How does an antibody hold a surface where arginines sit beside acidic side chains, with exposed prolines and nonpolar patches in between? Each charge it covers gives up water and needs a partner in return. That was the problem posed by this site on the FMN reductase (NADH) RutF, from Pseudomonadota. All structures and outcomes here were computed, so each verdict came from a model's assessment of the interface rather than an experiment.

The target sequence was: MTGPAKPQMASDAFRLGMRRLAGAVCLVTTSENRQDAGLVATAVSSVSAEPPTLLVCVNRSASAWPVIERFGVFCVSVLGHAALPLVGQFSAPDRRDERFSTGSWQRLGGGAPVPEGALAVFDCAVAQIVPWHSHAIILGAVREVTLTEGADVPLLYMDRGFHRLAALPA

The starting antibody Fv was: VH: QVQLVQSGAEVKKPGASVKVSCKASGYTFTDYDMHWVRQAPGQGLEWMGRIVPYSGITKYAPRLQDRVTMTRDTSTSTVYMELSSLRSEDTAVYYCARYLGFPLSGFYWGQGTTVTVSS VL: DVVMTQSPLSLPVTLGQPASISCKSSQSLLSDDGIIILNWFQQRPGQSPRRLIYEASERDSGVPDRFSGSGSGTDFTLKISRVEAEDVGVYYCMQYLQSPYTFGQGTRLEIK

Here is the predicted structure of the unmutated complex.
Amino acid sequence: MTGPAKPQMASDAFRLGMRRLAGAVCLVTTSENRQDAGLVATAVSSVSAEPPTLLVCVNRSASAWPVIERFGVFCVSVLGHAALPLVGQFSAPDRRDERFSTGSWQRLGGGAPVPEGALAVFDCAVAQIVPWHSHAIILGAVREVTLTEGADVPLLYMDRGFHRLAALPA
Amino acid sequence: QVQLVQSGAEVKKPGASVKVSCKASGYTFTDYDMHWVRQAPGQGLEWMGRIVPYSGITKYAPRLQDRVTMTRDTSTSTVYMELSSLRSEDTAVYYCARYLGFPLSGFYWGQGTTVTVSS
Amino acid sequence: DVVMTQSPLSLPVTLGQPASISCKSSQSLLSDDGIIILNWFQQRPGQSPRRLIYEASERDSGVPDRFSGSGSGTDFTLKISRVEAEDVGVYYCMQYLQSPYTFGQGTRLEIK
């Protein structure tokens, strides 16, 4: 039983096309009474500078989804290359109990855990949720931004692989 | 280019121990997990466990957990698998394999190490 | 442990003809995140295994279009649309939803 609702060729072309869209790898985290949850995401975008607003698209089957929906707070951490092991921790189903007990973590005012060394952290309150089939678009009102100075560069995901930036010649 | 190079074949007697090495190159060693999988002659594949080189945390198959130890040396980018109290049924080709969850790219295998246990 | 059962265990095929391999799991392989946690591997004679399919239906890098995977719940299928000589080997399904990770018994594909 396959069950696709639309033509197979259009769906295949969409997936191939999306693989060419490079995305910065982010960690979306939340917490309910110190029970932490999170997921790896690339579907993150700026929405507005005034008021400061971002969006994230989240699969509603993800374990973090019900926590974000109930508690209304989350953090978005822009990951550098040093964070690739964290991506592995959050991507493997059998590592759920290891996710927050290894590595270095801080907490911002909203209570969500954030990884030490992230290039930028956005502490957000949920402003609006727009459900769409299996996913939800979550608009986040940004309450606080933390920046980290250092040599690390953004971790990118494209075509089912991780990449690093190379600067264009000046 | 990712390479996993394993130590050479071993012949052991029942009751002995064996330690197989897997040296990684072509990538940042601590970024990806290392798994061990073995294959008895004419048989299928059996997952033995994995180590996370970044932290050293391991998880072992319950059938083997009392006899297997996995370690790593980050300075040499090498993972080790030690199996103790060897039995004839431990005769197998032992593979290391680099793997990091979905939807990550890349699944790379070492060349295999033949371990023969005979009296 | 999740038991993975393959059929057939031996699969003789004429060159150019399709081949189909079944894999059944003793429990659902659907993760909390809605992803099916199933790999297919190919092992050519004398070689290390190679992943062909992950997440039940996604071809790994460099895998020819003639390989496809499908299935849901506990029933999964690997198909080769037109068997070539280089496809000779043993094919394994593997679940990695929960530890210990487990493989099917293997299906030996041979050219008759």

I'll mark antibody residues as heavy or light; unmarked residues belong to the target. Numbering runs sequentially along each chain, not by an antibody scheme. Each mutant was made from, and compared with, the best design so far, which I'll call the template.

Mutant one combined heavy D33N, heavy L104I, light Y54R and light E58G. Predicted affinity fell. In the template, heavy D33 formed a salt bridge with R95, light E58 paired with R19 and R160, light Y54 hydrogen-bonded to R160, and heavy L104 lay against F162. The model could not place the mutant reliably. Removing acids and adding an arginine beside the target's arginines plausibly spoiled the charge match.

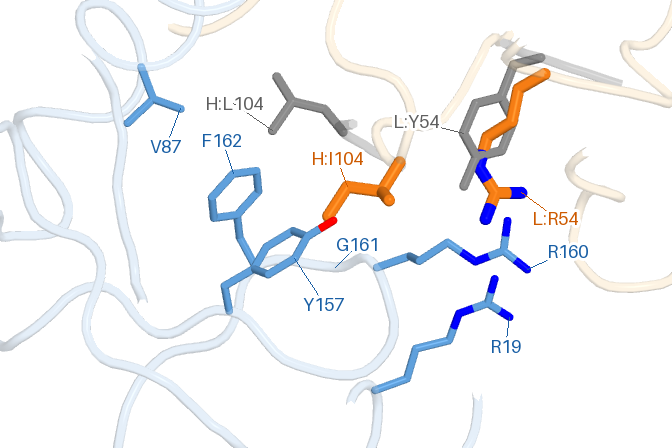
Heavy L104I and light Y54R are overlaid on the template's pose near R19, R160 and F162, with old side chains gray, new ones orange and target residues blue. Here and below, any dashes link polar atoms that lie close in one sampled model; a bond that most other predictions lack is treated as absent in the text.

Mutant two carried light I37W and light Y96N, and by the model it was more likely to bind. In CDR-L1, light W37 rested on P93, as the isoleucine had. Light N96 grazed that proline, where the tyrosine had made no lasting contact. Elsewhere, heavy G101 gained a backbone hydrogen bond with A92, and heavy L100 reached L84. A broad indole suits a proline ring, though either substitution could have been responsible. This became the template.

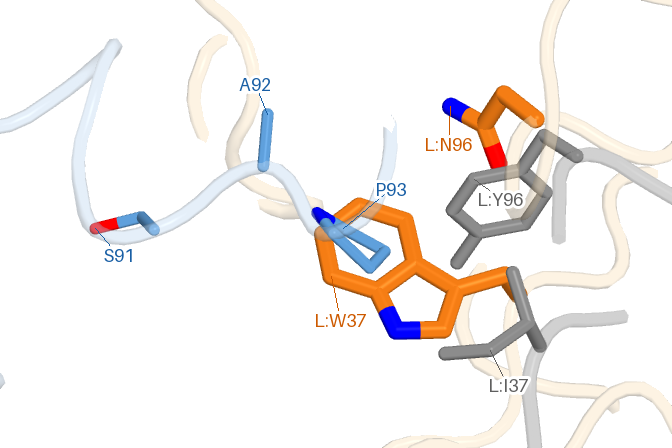
Light I37W and light Y96N are shown with S91, A92 and P93.

With heavy D31G, heavy G101A, light D33T and light Y101T, predicted affinity dropped. Light Y101, in CDR-L3, had both packed against D94 and hydrogen-bonded to it; threonine did neither, and light S99 lost its bond to D94 too. Heavy G31 only brushed L84, where the aspartate had packed. Heavy A101 met S91 and light T33 made a backbone hydrogen bond to N59, apparently without making up the difference.

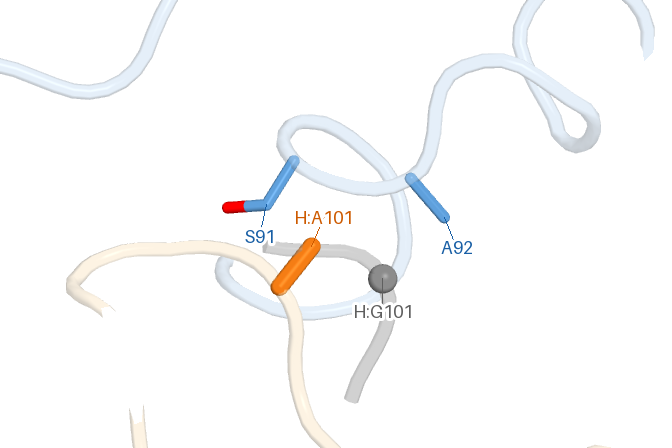
Heavy G101A appears beside S91 and A92, with the template overlaid on the mutant's pose.

Next came heavy L100F with light D32S, light D33Y and light Y101W. Predicted affinity fell sharply. Heavy L100 had fitted against L84 and G88, light D32 against S61, and light Y101 against D94, while light D33 had only skimmed the target. Larger rings may have crowded the interface, but there was no dependable pose to check that against.

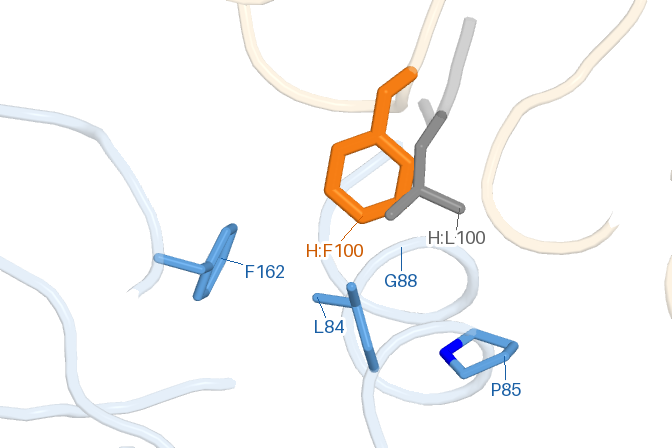
Heavy L100F is drawn with L84, P85, G88 and F162.

Mutant five, with heavy H35A, heavy K59F, light N96S and light Y101A, was far less likely to bind, by the model. Heavy H35 and light N96 had made only glancing contacts, but heavy K59 had formed a salt bridge with E98, and light Y101 had held D94. The mutant's placement was uncertain; my inference is that those two target acids lost useful partners.

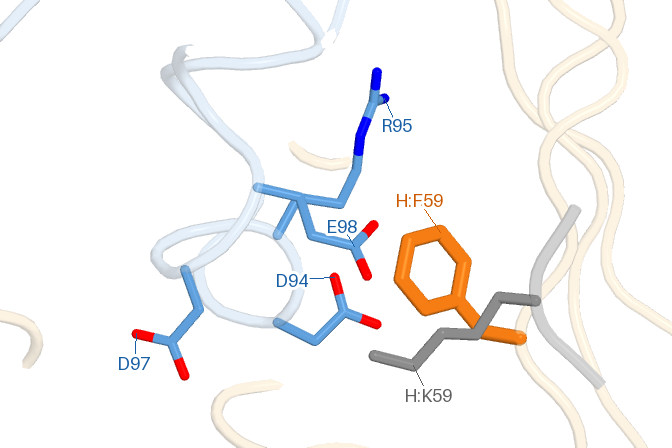
Heavy K59F is shown near D94, R95 and E98.

Mutant six paired heavy G101A with heavy L104S, both in CDR-H3, and predicted affinity rose. Heavy A101 packed against A92, replacing the glycine's backbone hydrogen bond. Heavy L104 had lain on R160 and G161; serine kept contact with R160 and hydrogen-bonded to its backbone. A small hydroxyl may suit that loop better than a greasy branch. The alanine had also appeared in mutant three, so its own contribution remained unclear. Both substitutions entered the template.

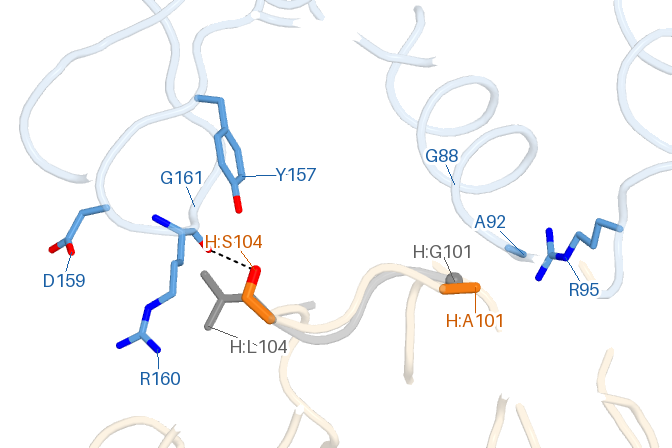
Heavy G101A and heavy L104S appear with A92, R160 and G161.

Heavy S55H, heavy L100S, light W37I and light Y101N together sent predicted affinity steeply down. All four original residues had provided packing: heavy S55 on T102, heavy L100 on L84 and G88, light W37 on P93, and light Y101 on D94. No trustworthy pose emerged, but shrinking three of those side chains probably gave up too much contact surface.

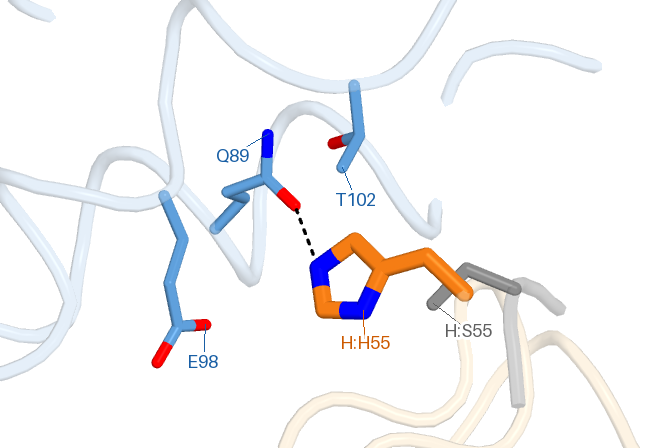
Heavy S55H is drawn beside Q89, E98 and T102.

Mutant eight brought heavy D31Y, heavy L100V, light I36F and light N96D. The model judged it more likely to bind. In CDR-H1, heavy D31 had simply leaned on L84; tyrosine covered L84 and P85 and hydrogen-bonded to the backbone of H81. A ring with a polar tip seems a better match than a carboxylate for that nonpolar stretch of helix, although it was never tested alone. Heavy V100 kept G88 but let go of L84, light F36 made no stable contact, and light D96 still only grazed P93. All four were carried into the template.

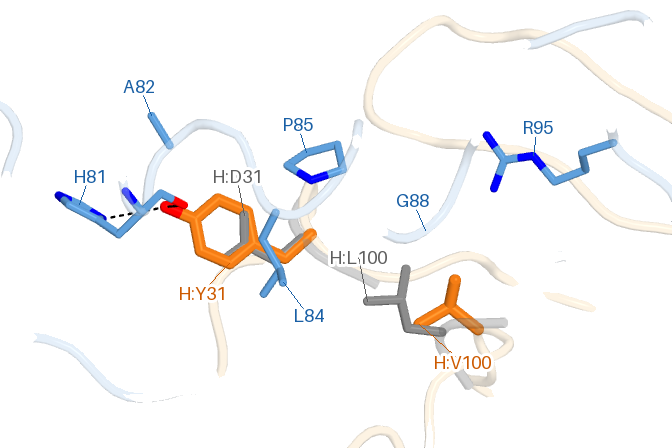
Heavy D31Y and heavy L100V are shown with H81, L84, P85 and G88.

Mutant nine introduced heavy I57S and heavy G106S, and predicted affinity declined. Heavy I57, in CDR-H2, had packed against T102, whereas serine merely brushed E98. Heavy position 106 had no persistent contact either way. Meanwhile, heavy F102 shifted from L84 to V87 and S91, and light E55 lost its salt bridge with R160. The cost may have come from lost packing, this wider rearrangement, or both.

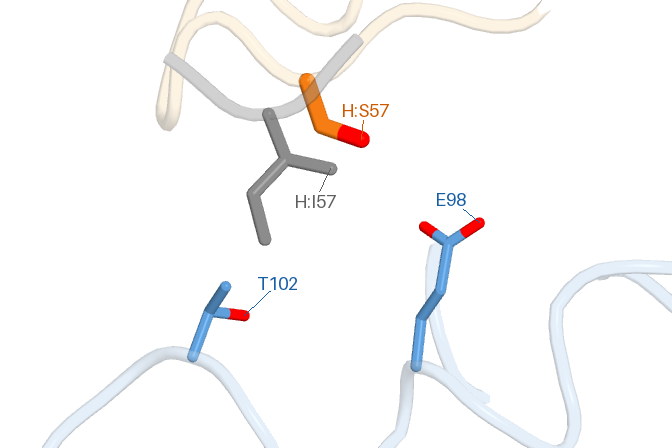
Heavy I57S appears with E98 and T102.

Heavy F102L with heavy P103E left predicted affinity about level. The phenylalanine had spanned L84, G88 and F162; leucine instead met S91 and made a backbone hydrogen bond to Y157. The proline had rested on R160, while glutamate lay against G161 without forming a salt bridge. CDR-H3 seemed to have traded one set of contacts for a comparable one, and the template stayed.

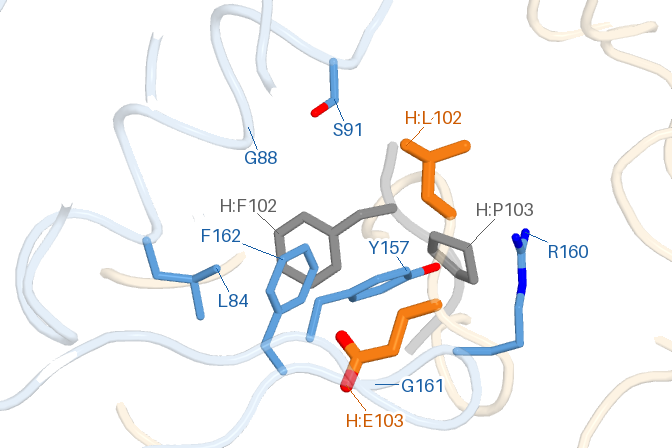
Heavy F102L and heavy P103E are drawn among L84, S91, Y157, R160 and F162.

Mutant eleven changed two neighbours, light D32R and light D33Y. By the model, binding became much less likely. Light D32 had made a salt bridge with R96 and a backbone hydrogen bond to S61, while light D33 scarcely reached N59 and S61. Repulsion between the new arginine and R96 is a reasonable guess, though the model settled on no clear arrangement.

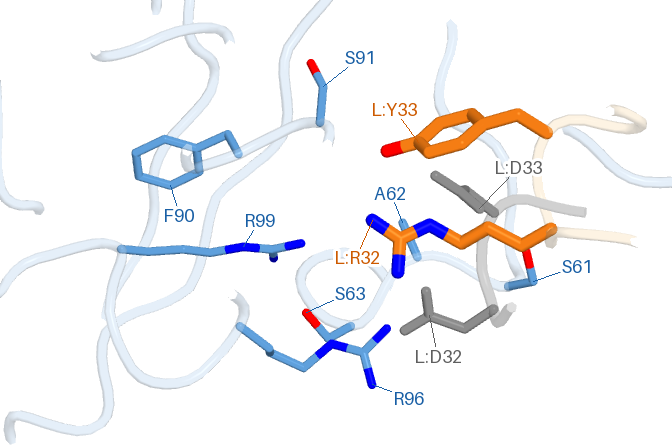
Light D32R and light D33Y are shown near S61, S63 and R96.

For light D32T with light E55W, predicted affinity fell. Threonine preserved the backbone bond to S61 but not the salt bridge with R96. In CDR-L2, light E55 had paired with R160, and tryptophan found no steady partner. Light E58 picked up a bridge to R160, which apparently did not compensate for removing two acids.

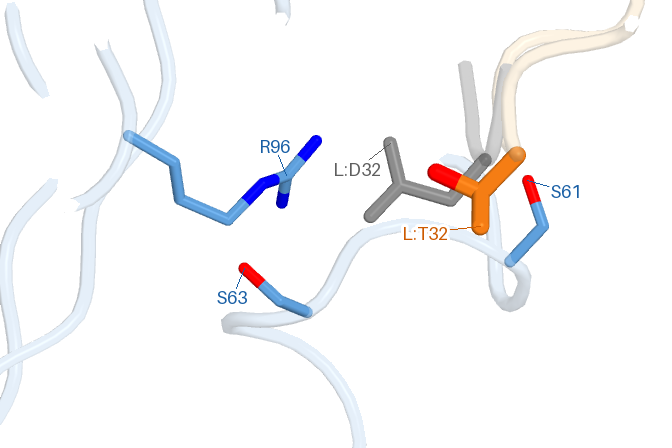
Light D32T appears beside S61, S63 and R96.

Mutant thirteen, heavy Y54L with light E55G, was less likely to bind in the model. Leucine kept the tyrosine's contact with P85, but glycine gave up the bridge to R160, and light E58 again stepped in. Heavy V100 and heavy F102 also came away from G88, and the latter from L84. Either the missing charge or the looser helix packing could explain the result.

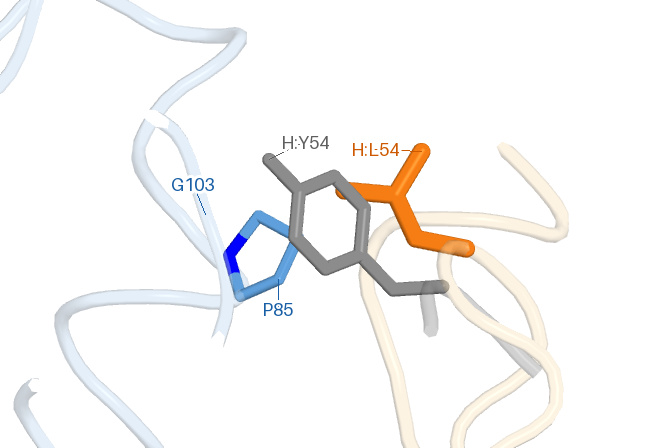
Heavy Y54L is drawn with P85 and G103.

Then came heavy V52E, heavy Y54F, heavy K59H and heavy F102L, with a large fall in predicted affinity. Heavy V52 had hardly touched R95; glutamate formed a salt bridge there, but also sat close to the like charge of E98. Heavy F54 lost the tyrosine's hold on P85, and heavy H59 remained peripheral. Heavy L102 kept the phenylalanine's partners and had been tolerated in mutant ten, so I suspect the CDR-H2 substitutions. A new salt bridge has to be judged along with its neighbours.

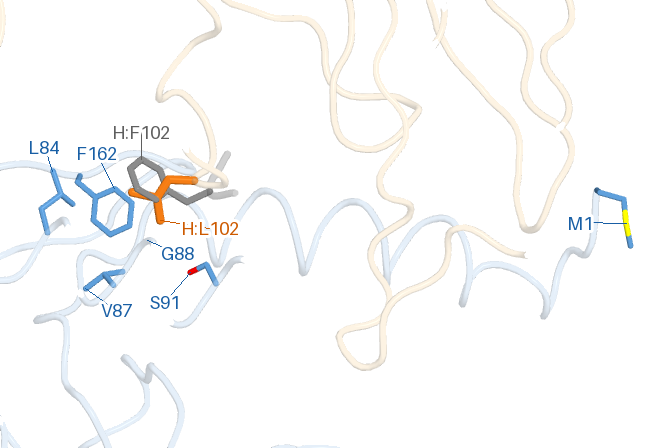
Heavy F102L is shown among L84, V87, G88 and F162.

Mutant fifteen combined heavy D33L and light D32R, and predicted affinity plunged. These aspartates had paired with the adjacent arginines R95 and R96, respectively. The model offered no reliable complex, but leucine cannot balance a charge, and the new arginine would be expected to repel R96.

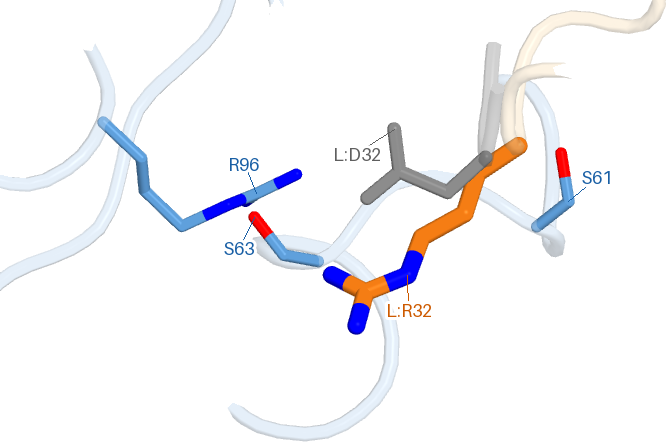
Light D32R is overlaid on the template's pose near S61, S63 and R96.

The best design overall was therefore mutant eight. Relative to the start, it carried heavy D31Y, heavy L100V, heavy G101A and heavy L104S, plus light I36F, light I37W and light Y96D. By the model it was far more likely to bind than the starting antibody, with moderate confidence in the predicted interface.

Its sequence was: VH: QVQLVQSGAEVKKPGASVKVSCKASGYTFTYYDMHWVRQAPGQGLEWMGRIVPYSGITKYAPRLQDRVTMTRDTSTSTVYMELSSLRSEDTAVYYCARYVAFPSSGFYWGQGTTVTVSS VL: DVVMTQSPLSLPVTLGQPASISCKSSQSLLSDDGIFWLNWFQQRPGQSPRRLIYEASERDSGVPDRFSGSGSGTDFTLKISRVEAEDVGVYYCMQDLQSPYTFGQGTRLEIK

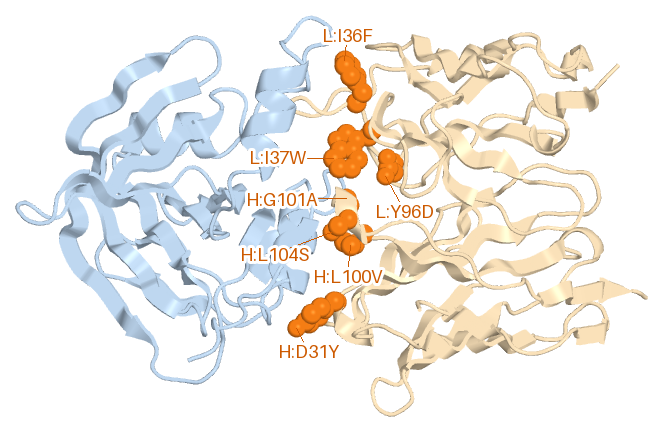
The whole complex is shown with the target pale blue, the antibody pale orange and side chains that differ from the start as orange spheres.

So what did this target want? The predictions favored acids facing its arginines: heavy D33 at R95, light D32 at R96, light E55 at R160 and light E58 at R19. They favored aromatic side chains over its prolines, with heavy Y31 and heavy Y54 at P85 and light W37 at P93, along with a tyrosine at light 101 to pack against and hydrogen-bond to D94. Compact residues suited heavy 100, 101 and 104, while heavy I57 and a hydrophobic residue at heavy 102 supplied further packing.

Because substitutions always came in groups, these individual preferences remain inferences. Taken together, the predictions argued against neutralizing or reversing those acids, replacing light Y101, trimming the packing residues at heavy 57 or 100 to serine, and placing a new negative charge beside E98.